# Sequential mutation of a 75-residue minibinder against the sigma-24 subunit RpoE

The target was the RNA polymerase sigma-24 subunit, RpoE, from Eubacteriales. All structures and binding outcomes given here were computed by a structure prediction model; none was measured.

Target sequence: MGRNEGDLECRAIYDPADLIKIYDYYLPRVYKYIRYRINNQDEAEDLTSKVFEQVLTNIGRYNPERSPFTTWIFTITHNIITDYFRMRKRRQIVSIDLIGELACARSGPADAVVQNETREELLRTLFRLSERERNIIGLKFAAGLSNRAISEMTGLTESNVAVILYRALKKMKSDLSTEK

Starting design, the first current lead: MSDEDLTIAERLRRALDSPEGMIAFGKLLALLVAGESGFFSRESAREDAAEFLEALDNTPGLSEEDKEVFRRLAR

Co-folded model of the target and the binder:
């Protein structure tokens, strides 16, 4: 049975111990979600830090009557990612296609090389998915949102969320078969 | 065909034939994208791994070799 931090979702956040719980629970989830969207570790870490700067700046205005905390923090995260992509387009930063090409070279001990090749193949397959597919998978498995919460955040129906998740994972399965 | 000879793609095909396997695979992907970041406490990493292992144990149609291969990927 998985853990649920629903207690943080439903109450005002005034206690310093609550801030520690927020960091422990949400920091890895925000970072993993950003990594689903952005295939660059340094940029993902920078954006994660920006998310938590915004969280700390705005936590006193968080209203649990208006939205669950998970929805609130991932809305902040979404806005920061959207701004990142807008700034990236303006600066003409090197395309994601080059990242896929850079995955060809590997070194190390034979057993570590085999495991690393498999992990890298899985990650390459993930990044062949569309941005929408990666967003939905990231919200589900990195952020830990229910299909209903994803539906409310994205405007998709719960059925569409489920279909996108199913089809995205099946697409990865198919791509792994052809990568041999 | 012997179970120890299956490729990772063949093992994933067996896992992804069920909703439980889809959940386990999604949790595995979350562990892989995280990598070894300094953004995780050891406690958080243990919790994520435990959730993956539980989902993996709940996945029908997997041999013990399938499960061991997936556990190794999660390390």
């Amino acid at each position: 049975m998985g853990r649920n931090e629903g207690d943080l979702e439903c109450r005002a956040i005034y206690d310093p111990a609550d801030l520690i719980k927020i960091y422990d629970y949400y920091l890895p989830r925000v970072y993993k979600y950003i990594r689903y969207r952005i295939n660059n570790q340094d940029e993902a870490e920078d954006l994660t830090s920006k998310v938590f700067e915004q969280v700390l700046t705005n936590i006193g205005r968080y209203n649990p009557e208006r939205s669950p905390f998970t929805t609130w923090i991932f809305t902040i995260t979404h806005n920061i990612i959207t701004d990142y992509f807008r700034m990236r387009k303006r600066r003409q930063i090197v395309s994601i296609d080059l990242i896929g090409e850079l995955a060809c070279a590997r070194s190390g001990p034979a057993d570590a090389v085999v495991q690393n090749e498999t992990r890298e193949e899985l990650l390459r397959t993930l990044f062949r998915l569309s941005e929408r597919e990666r967003n939905i998978i990231g919200l589900k498995f990195a952020a830990g949102l229910s299909n209903r919460a994803i539906s409310e955040m994205t405007g998709l129906t719960e059925s569409n969320v489920a279909v996108i998740l199913y089809r995205a994972l099946k697409k990865m399965k198919s791509d792994l078969s052809t990568e041999k | 065909m012997s179970d120890e000879d299956l490729t990772i793609a063949e093992r994933l095909r067996r896992a992804l034939d069920s909703p439980e396997g889809m959940i386990a695979f999604g949790k595995l992907l979350a562990l892989l994208v995280a990598g070894e970041s300094g953004f995780f406490s050891r406690e958080s990493a243990r919790e994520d791994a435990a959730e993956f292992l539980e989902a993996l144990d709940n996945t029908p149609g997997l041999s013990e070799e399938d499960k061991e291969v997936f556990r190794r990927l999660a390390r």

## 1. V33L

After V33L, the binder was predicted to show parity in affinity with the current lead. Binder residue 33 sits on helix 2. V33 lay against target residues R35 and Y36, and its backbone hydrogen-bonded to R35. L33 kept all of this and also reached target L123 and L126. One nonpolar side chain had replaced another, and the extra contact probably added too little to matter. The starting design stayed the current lead.

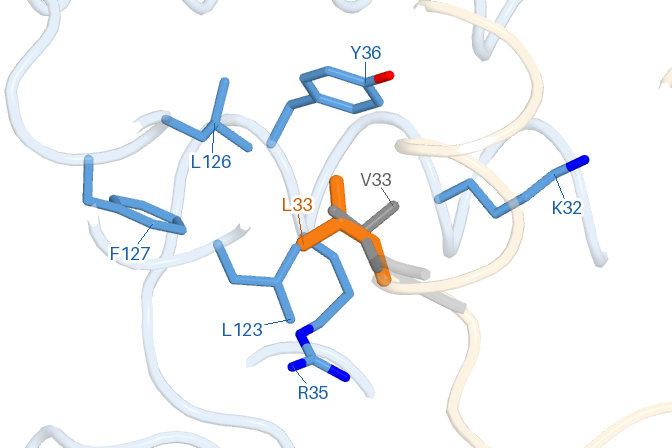
Close-up of V33L, with the old side chain in gray, the new one in orange and target residues, including R35, Y36, L123 and L126, in blue. These views use one predicted model apiece and draw its polar contacts as dashes; the description keeps to bonds found in a majority of the models.

## 2. S37N/E51Q

Note on S37N/E51Q: predicted binding stayed put. S37, in the loop after helix 2, touched target Y31, and N37 did the same. E51, on helix 3, had only a marginal contact with target R29, and Q51 had no steady contact at all. The backbone hydrogen bonds from binder R72 and L73 to target R119 disappeared, while L12 gained contact with target L122. Swapping one small polar side chain for another at 37 probably changed little. The lead was unchanged.

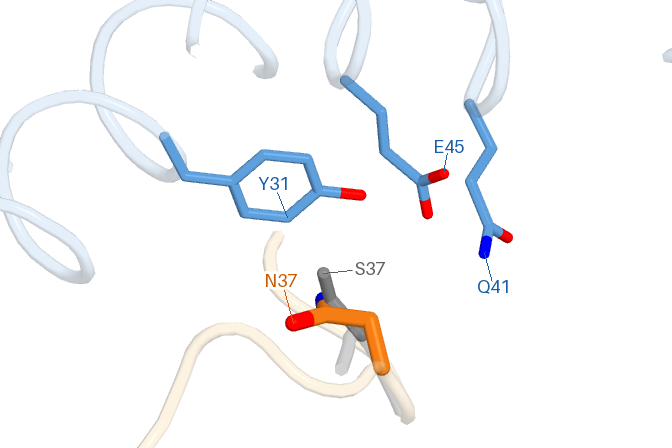
Close-up of S37N, with target residues Y31, Q41 and E45.

## 3. F39L

For this binder, F39L was predicted to be binding-neutral. F39 is a loop residue that lay against target L27, E45 and T48. L39 kept E45 and T48 but exchanged L27 for Y31. Elsewhere, R13 gained target S177 and V33 gained L123, while the R72 backbone bond to R119 was lost. Leucine is smaller than phenylalanine but still nonpolar, which may be why the site tolerated it. The starting design remained the lead.

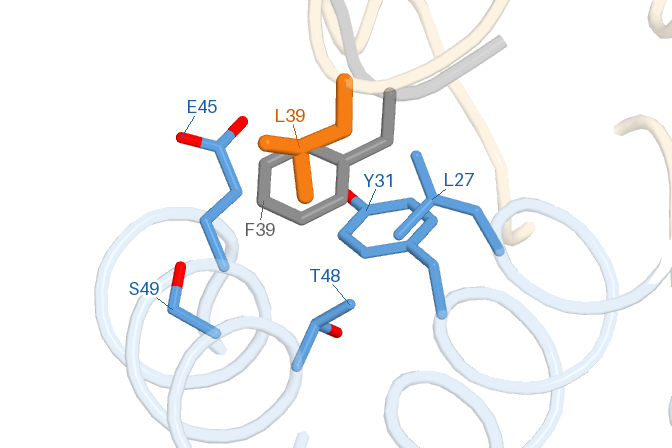
Close-up of F39L, with target residues L27, Y31, E45, T48 and S49.

## 4. R13Y/L29W

Verdict on the R13Y/L29W mutant: a predicted impaired binder. R13, on helix 1, lay against target K173; Y13 kept that contact and added S177. L29, on helix 2, touched Y36 and M172. W29 kept both, spread onto L122, L126, L129 and I137, and its side chain hydrogen-bonded to the backbone of L122. Binder F25, however, lost target L169. The contact list, longer overall, does not explain the decline. Tryptophan's bulk may have strained the packing around it, but the two mutations were not separated. Neither was carried forward.

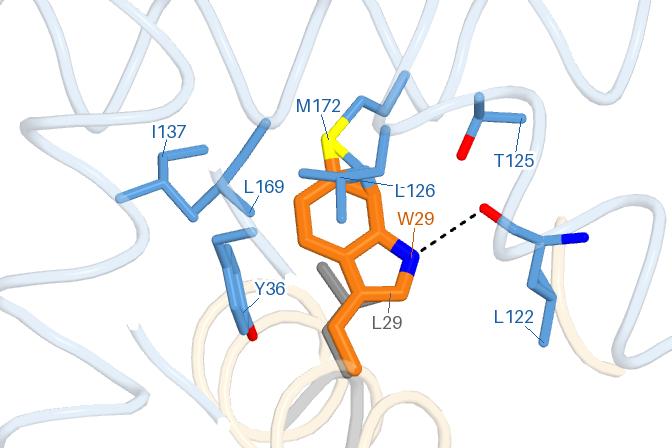
Close-up of L29W, with target residues including Y36, L122, L126, I137 and M172.

## 5. K27V/F39H

After K27V/F39H, the binder was predicted to show parity in affinity with the current lead. K27, on helix 2, only grazed target F141, and V27 did no more. At loop position 39, the phenylalanine's contacts with L27, E45 and T48 gave way to a single backbone hydrogen bond to E45. Binder S37 also lost Y31 and F40 lost P28, whereas M22 gained K170, A30 gained A142 and L12 gained L122. Valine is probably too short to cover F141 well. Gains elsewhere may have offset the losses in the loop. The starting design was still the lead.

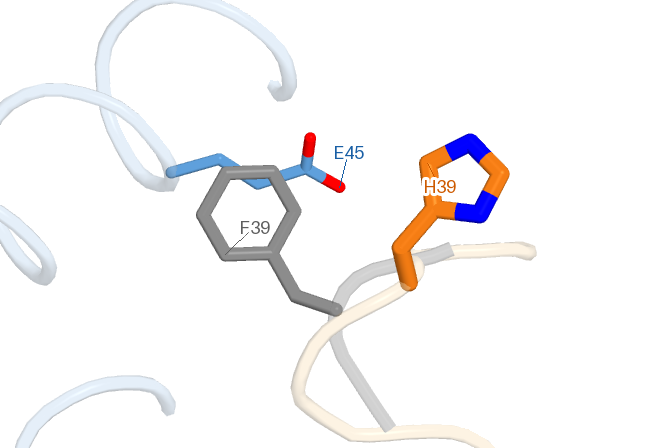
Close-up of F39H, with the old binder laid onto the new pose and target residue E45 shown.

## 6. L16S/R75W

Note on L16S/R75W: predicted binding went down. L16, on helix 1, lay against target K173, and S16 hardly reached it. R75, at the C-terminal end, had a backbone hydrogen bond to target R119; W75 had no steady contact. The R72 backbone bond to R119 went too. Serine is small and polar, so the loss of leucine's nonpolar bulk is a plausible cause, although the pair leaves each mutation's share unknown. The lead did not change.

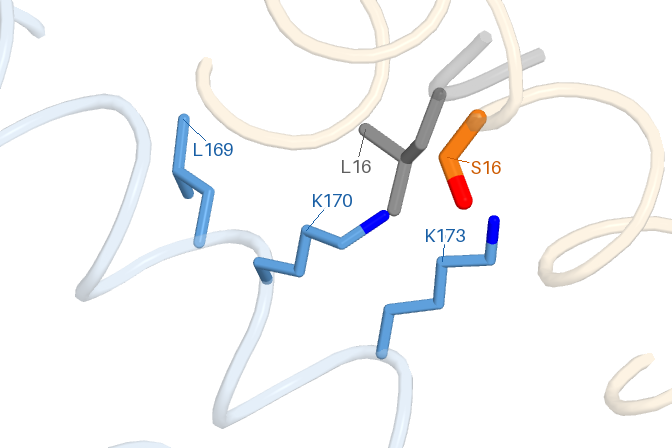
Close-up of L16S, with target residues L169, K170 and K173.

## 7. I8K/D48N

For this binder, I8K/D48N was predicted to hinder binding. I8, on helix 1, touched target T118, whereas K8 made no steady contact. D48, on helix 3, formed a salt bridge with target K32, and N48 was left with a slight contact. Binder L32 lost R119, L73 lost T118 and the R72 backbone bond to R119 broke, while A30 gained Y36. Asparagine carries no charge, so it could not replace aspartate's attraction to a lysine; this probably contributed, but I8K may have as well. Both mutations were dropped.

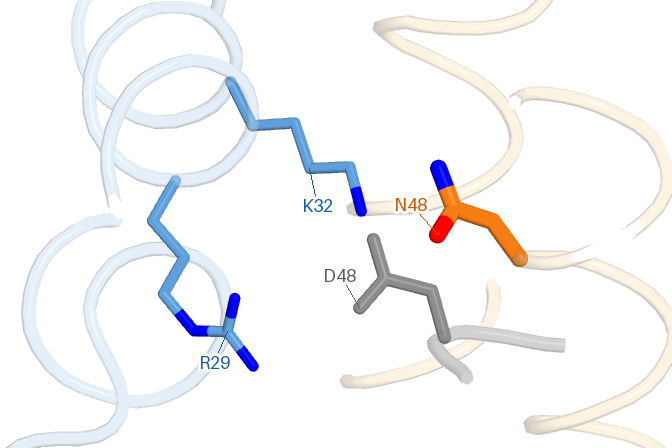
Close-up of D48N, with target residues R29 and K32.

## 8. E54M/R75Y

Verdict on the E54M/R75Y mutant: a predicted equivalent binder. Position 54, on helix 3, had no steady target contact before or after. At the C-terminal end, Y75 gave up the R75 backbone bond to target R119 and barely met Q115. The backbone bonds of R72 and L73 to R119 were lost as well, but L32 formed one to the same residue and V33 reached L123. These exchanges may have balanced. The starting design held its place as lead.

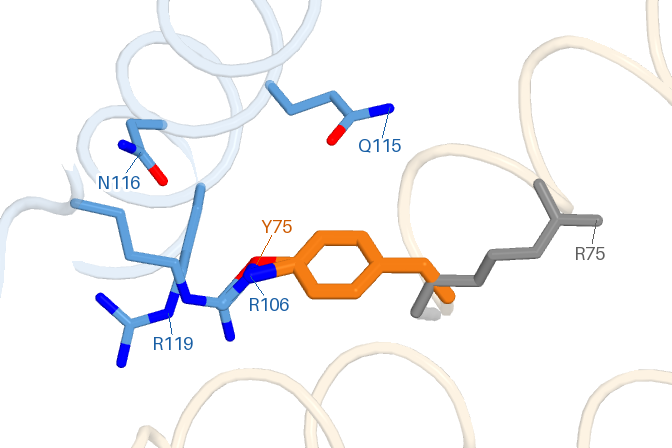
Close-up of R75Y, with target residues R106, Q115, N116 and R119.

## 9. L16H/S44R

After L16H/S44R, the binder was predicted to show parity in affinity with the current lead. H16 kept only a marginal contact with target K173, where L16 had a firm one. S44, on helix 3, had sat loosely near target D24 and P28. R44 formed a salt bridge with D24 and lay against Y25 and P28, but it also came close to R29, which has the same charge. R13, M22 and A30 gained contacts, while R72 and L73 lost their backbone bonds to R119. The new attraction to D24 may have been offset by the repulsion from R29 and the weaker contact at 16. No change was carried forward.

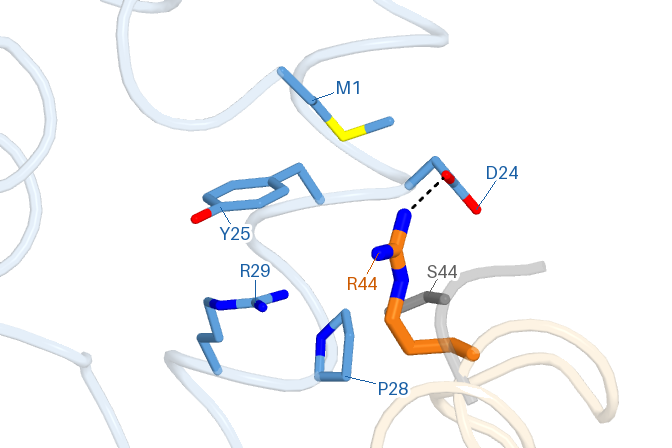
Close-up of S44R, with target residues M1, D24, Y25, P28 and R29.

## 10. K27L

Note on K27L: predicted binding went up. Lysine at 27 had only grazed target F141; L27 lay firmly against it, and L12 gained contact with L122. Leucine is nonpolar and suits an aromatic neighbor, and it reaches further than the valine tried earlier, which may explain why this mutation gave a gain. As a single change, it takes the credit alone. K27L became the current lead.

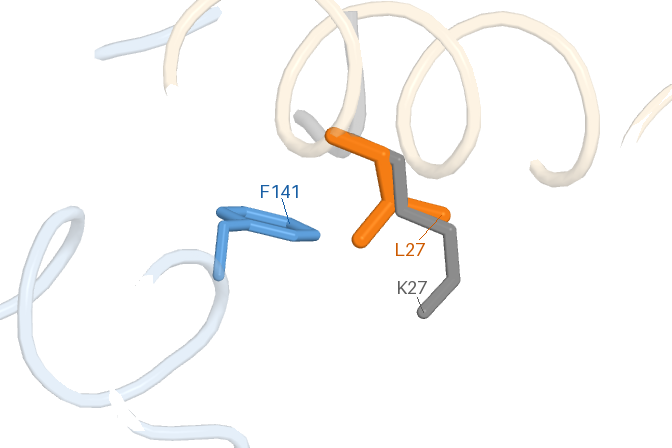
Close-up of K27L, with target residue F141.

## 11. L16Y

For this binder, L16Y was predicted to hinder binding strongly. Y16 still touched target K173, so the local contact does not account for the drop. The changes lay elsewhere: L12 lost target L176, the G26 backbone bond to Y36 broke, and the R72 backbone bond moved from R119 to Q115. Tyrosine is bulkier than leucine and may have shifted helix 1 against the target. The K27L design remained the lead.

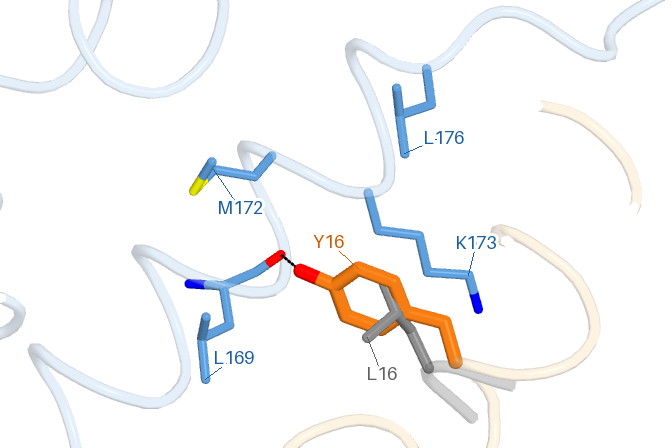
Close-up of L16Y, with target residues L169, M172, K173 and L176.

## 12. I23E/L32Q

Verdict on the I23E/L32Q mutant: a predicted equivalent binder. Both positions are on helix 2. I23 hardly met target F141, and neither did E23. L32 lay against R119; Q32 kept that contact, added L122, and hydrogen-bonded to R119 through both side chain and backbone. In exchange, L12 lost L122, and R72 and L73 lost their backbone bonds to R119. Glutamine's new polar contacts were probably paid for by those losses. The K27L design was kept.

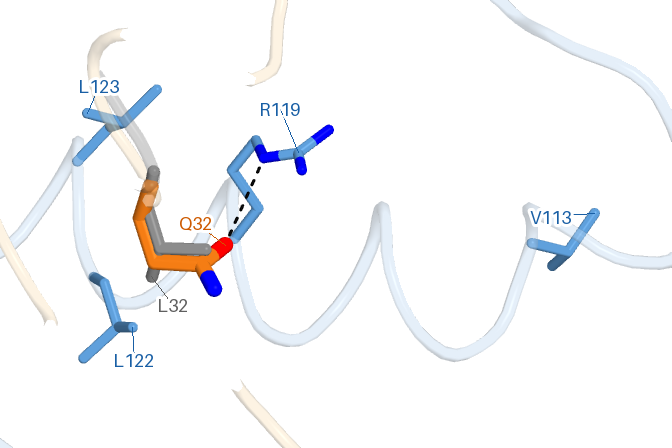
Close-up of L32Q, with target residues V113, R119, L122 and L123.

## 13. F39M/F40V

After F39M/F40V, the binder was predicted to show a large gain in affinity over the current lead. These neighbors lie in the loop after helix 2. M39 kept F39's contacts with target L27, E45 and T48 and added Y31. V40 kept F40's contacts with P28 and Y31. A9 gained L176, L29 gained L122 and S44 gained P28, although I8 lost T118, L12 lost L122 and G26 lost its backbone bond to Y36. Both new side chains are nonpolar and less bulky than phenylalanine, so the loop may have settled more closely. The pair must share the credit. This mutant, which also carried K27L, became the current lead.

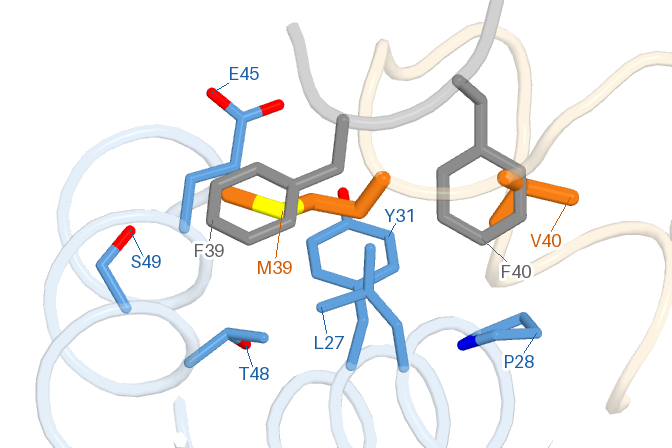
Close-up of F39M/F40V, with target residues L27, P28, Y31, E45, T48 and S49.

## 14. G35A/S44H

Note on G35A/S44H: predicted binding went down a long way. G35, in the loop, had a marginal contact with target R119, and A35 had none. S44 had lain against P28; H44 turned to D24 instead, and its side chain hydrogen-bonded to the D24 backbone. A9 lost L176, L29 lost L122 and V33 lost L123. Glycine is the most flexible residue, so alanine may have stiffened the loop, but S44H could also have done harm. The lead stood.

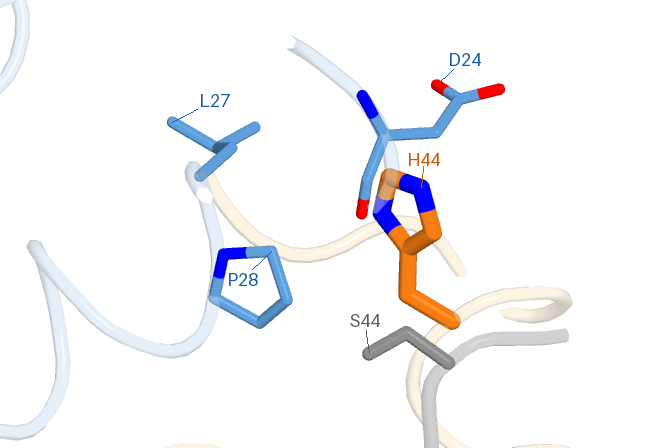
Close-up of S44H, with target residues D24, L27 and P28.

## 15. E10Q/G35A

For this binder, E10Q/G35A was predicted to hinder binding strongly. Residue 10, on helix 1, made no steady target contact as either E10 or Q10. A35 again lost G35's slight contact with R119. A9, L29 and V33 lost the same leucine contacts as in the previous mutant, although I8 regained T118 and L12 regained L122. With G35A common to both mutants, the loss of glycine is the likelier cause, though it was never tested alone. The lead was kept.

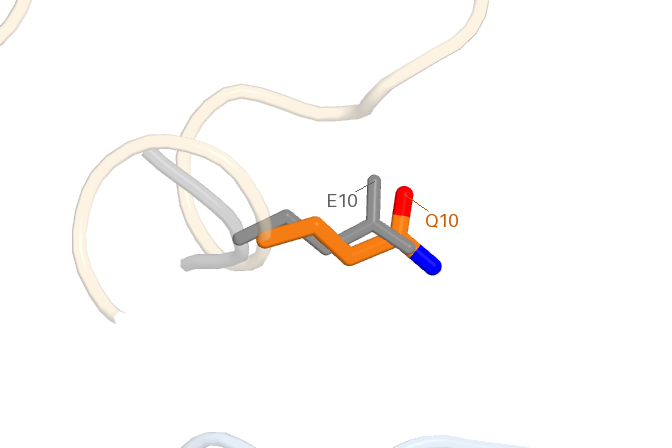
Close-up of E10Q, where no target residue is close enough to be drawn.

## Final design

The overall best was the starting design with K27L/F39M/F40V, predicted to bind far better than the start.

Final design: MSDEDLTIAERLRRALDSPEGMIAFGLLLALLVAGESGMVSRESAREDAAEFLEALDNTPGLSEEDKEVFRRLAR

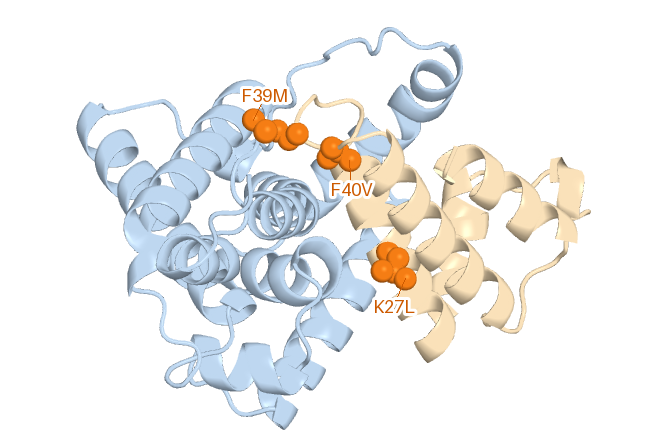
The whole final complex, with the target in pale blue, the binder in pale orange and the side chains that differ from the start as orange spheres.

## What this target wants from a binder

The predictions favor a nonpolar face on helix 2. M22, F25 and L29 cover target Y36, L122, L169 and M172, and leucine at 27 adds F141, where valine, tested only in a pair, brought no gain. V33 tolerated leucine. Tryptophan at 29 is best avoided, though it was tested only alongside R13Y.

In the loop, positions 39 and 40 meet L27, P28, Y31 and T48. Methionine and valine together were favored there; leucine at 39 was merely tolerated. G35 should probably stay glycine, since both mutants without it fell sharply.

On helix 1, position 16 favors leucine against K173: tyrosine alone was strongly unfavorable, serine accompanied a loss, and histidine accompanied no change. The target's lysines also call for acidic partners. D48 pairs with K32, and losing that charge coincided with weaker predicted binding; D17 pairs with K173 but was never varied.

Some sites offered little. Larger polar side chains at 44 brought no predicted gain, and the backbone bonds to R119 near the C-terminus came and went without consistent effect.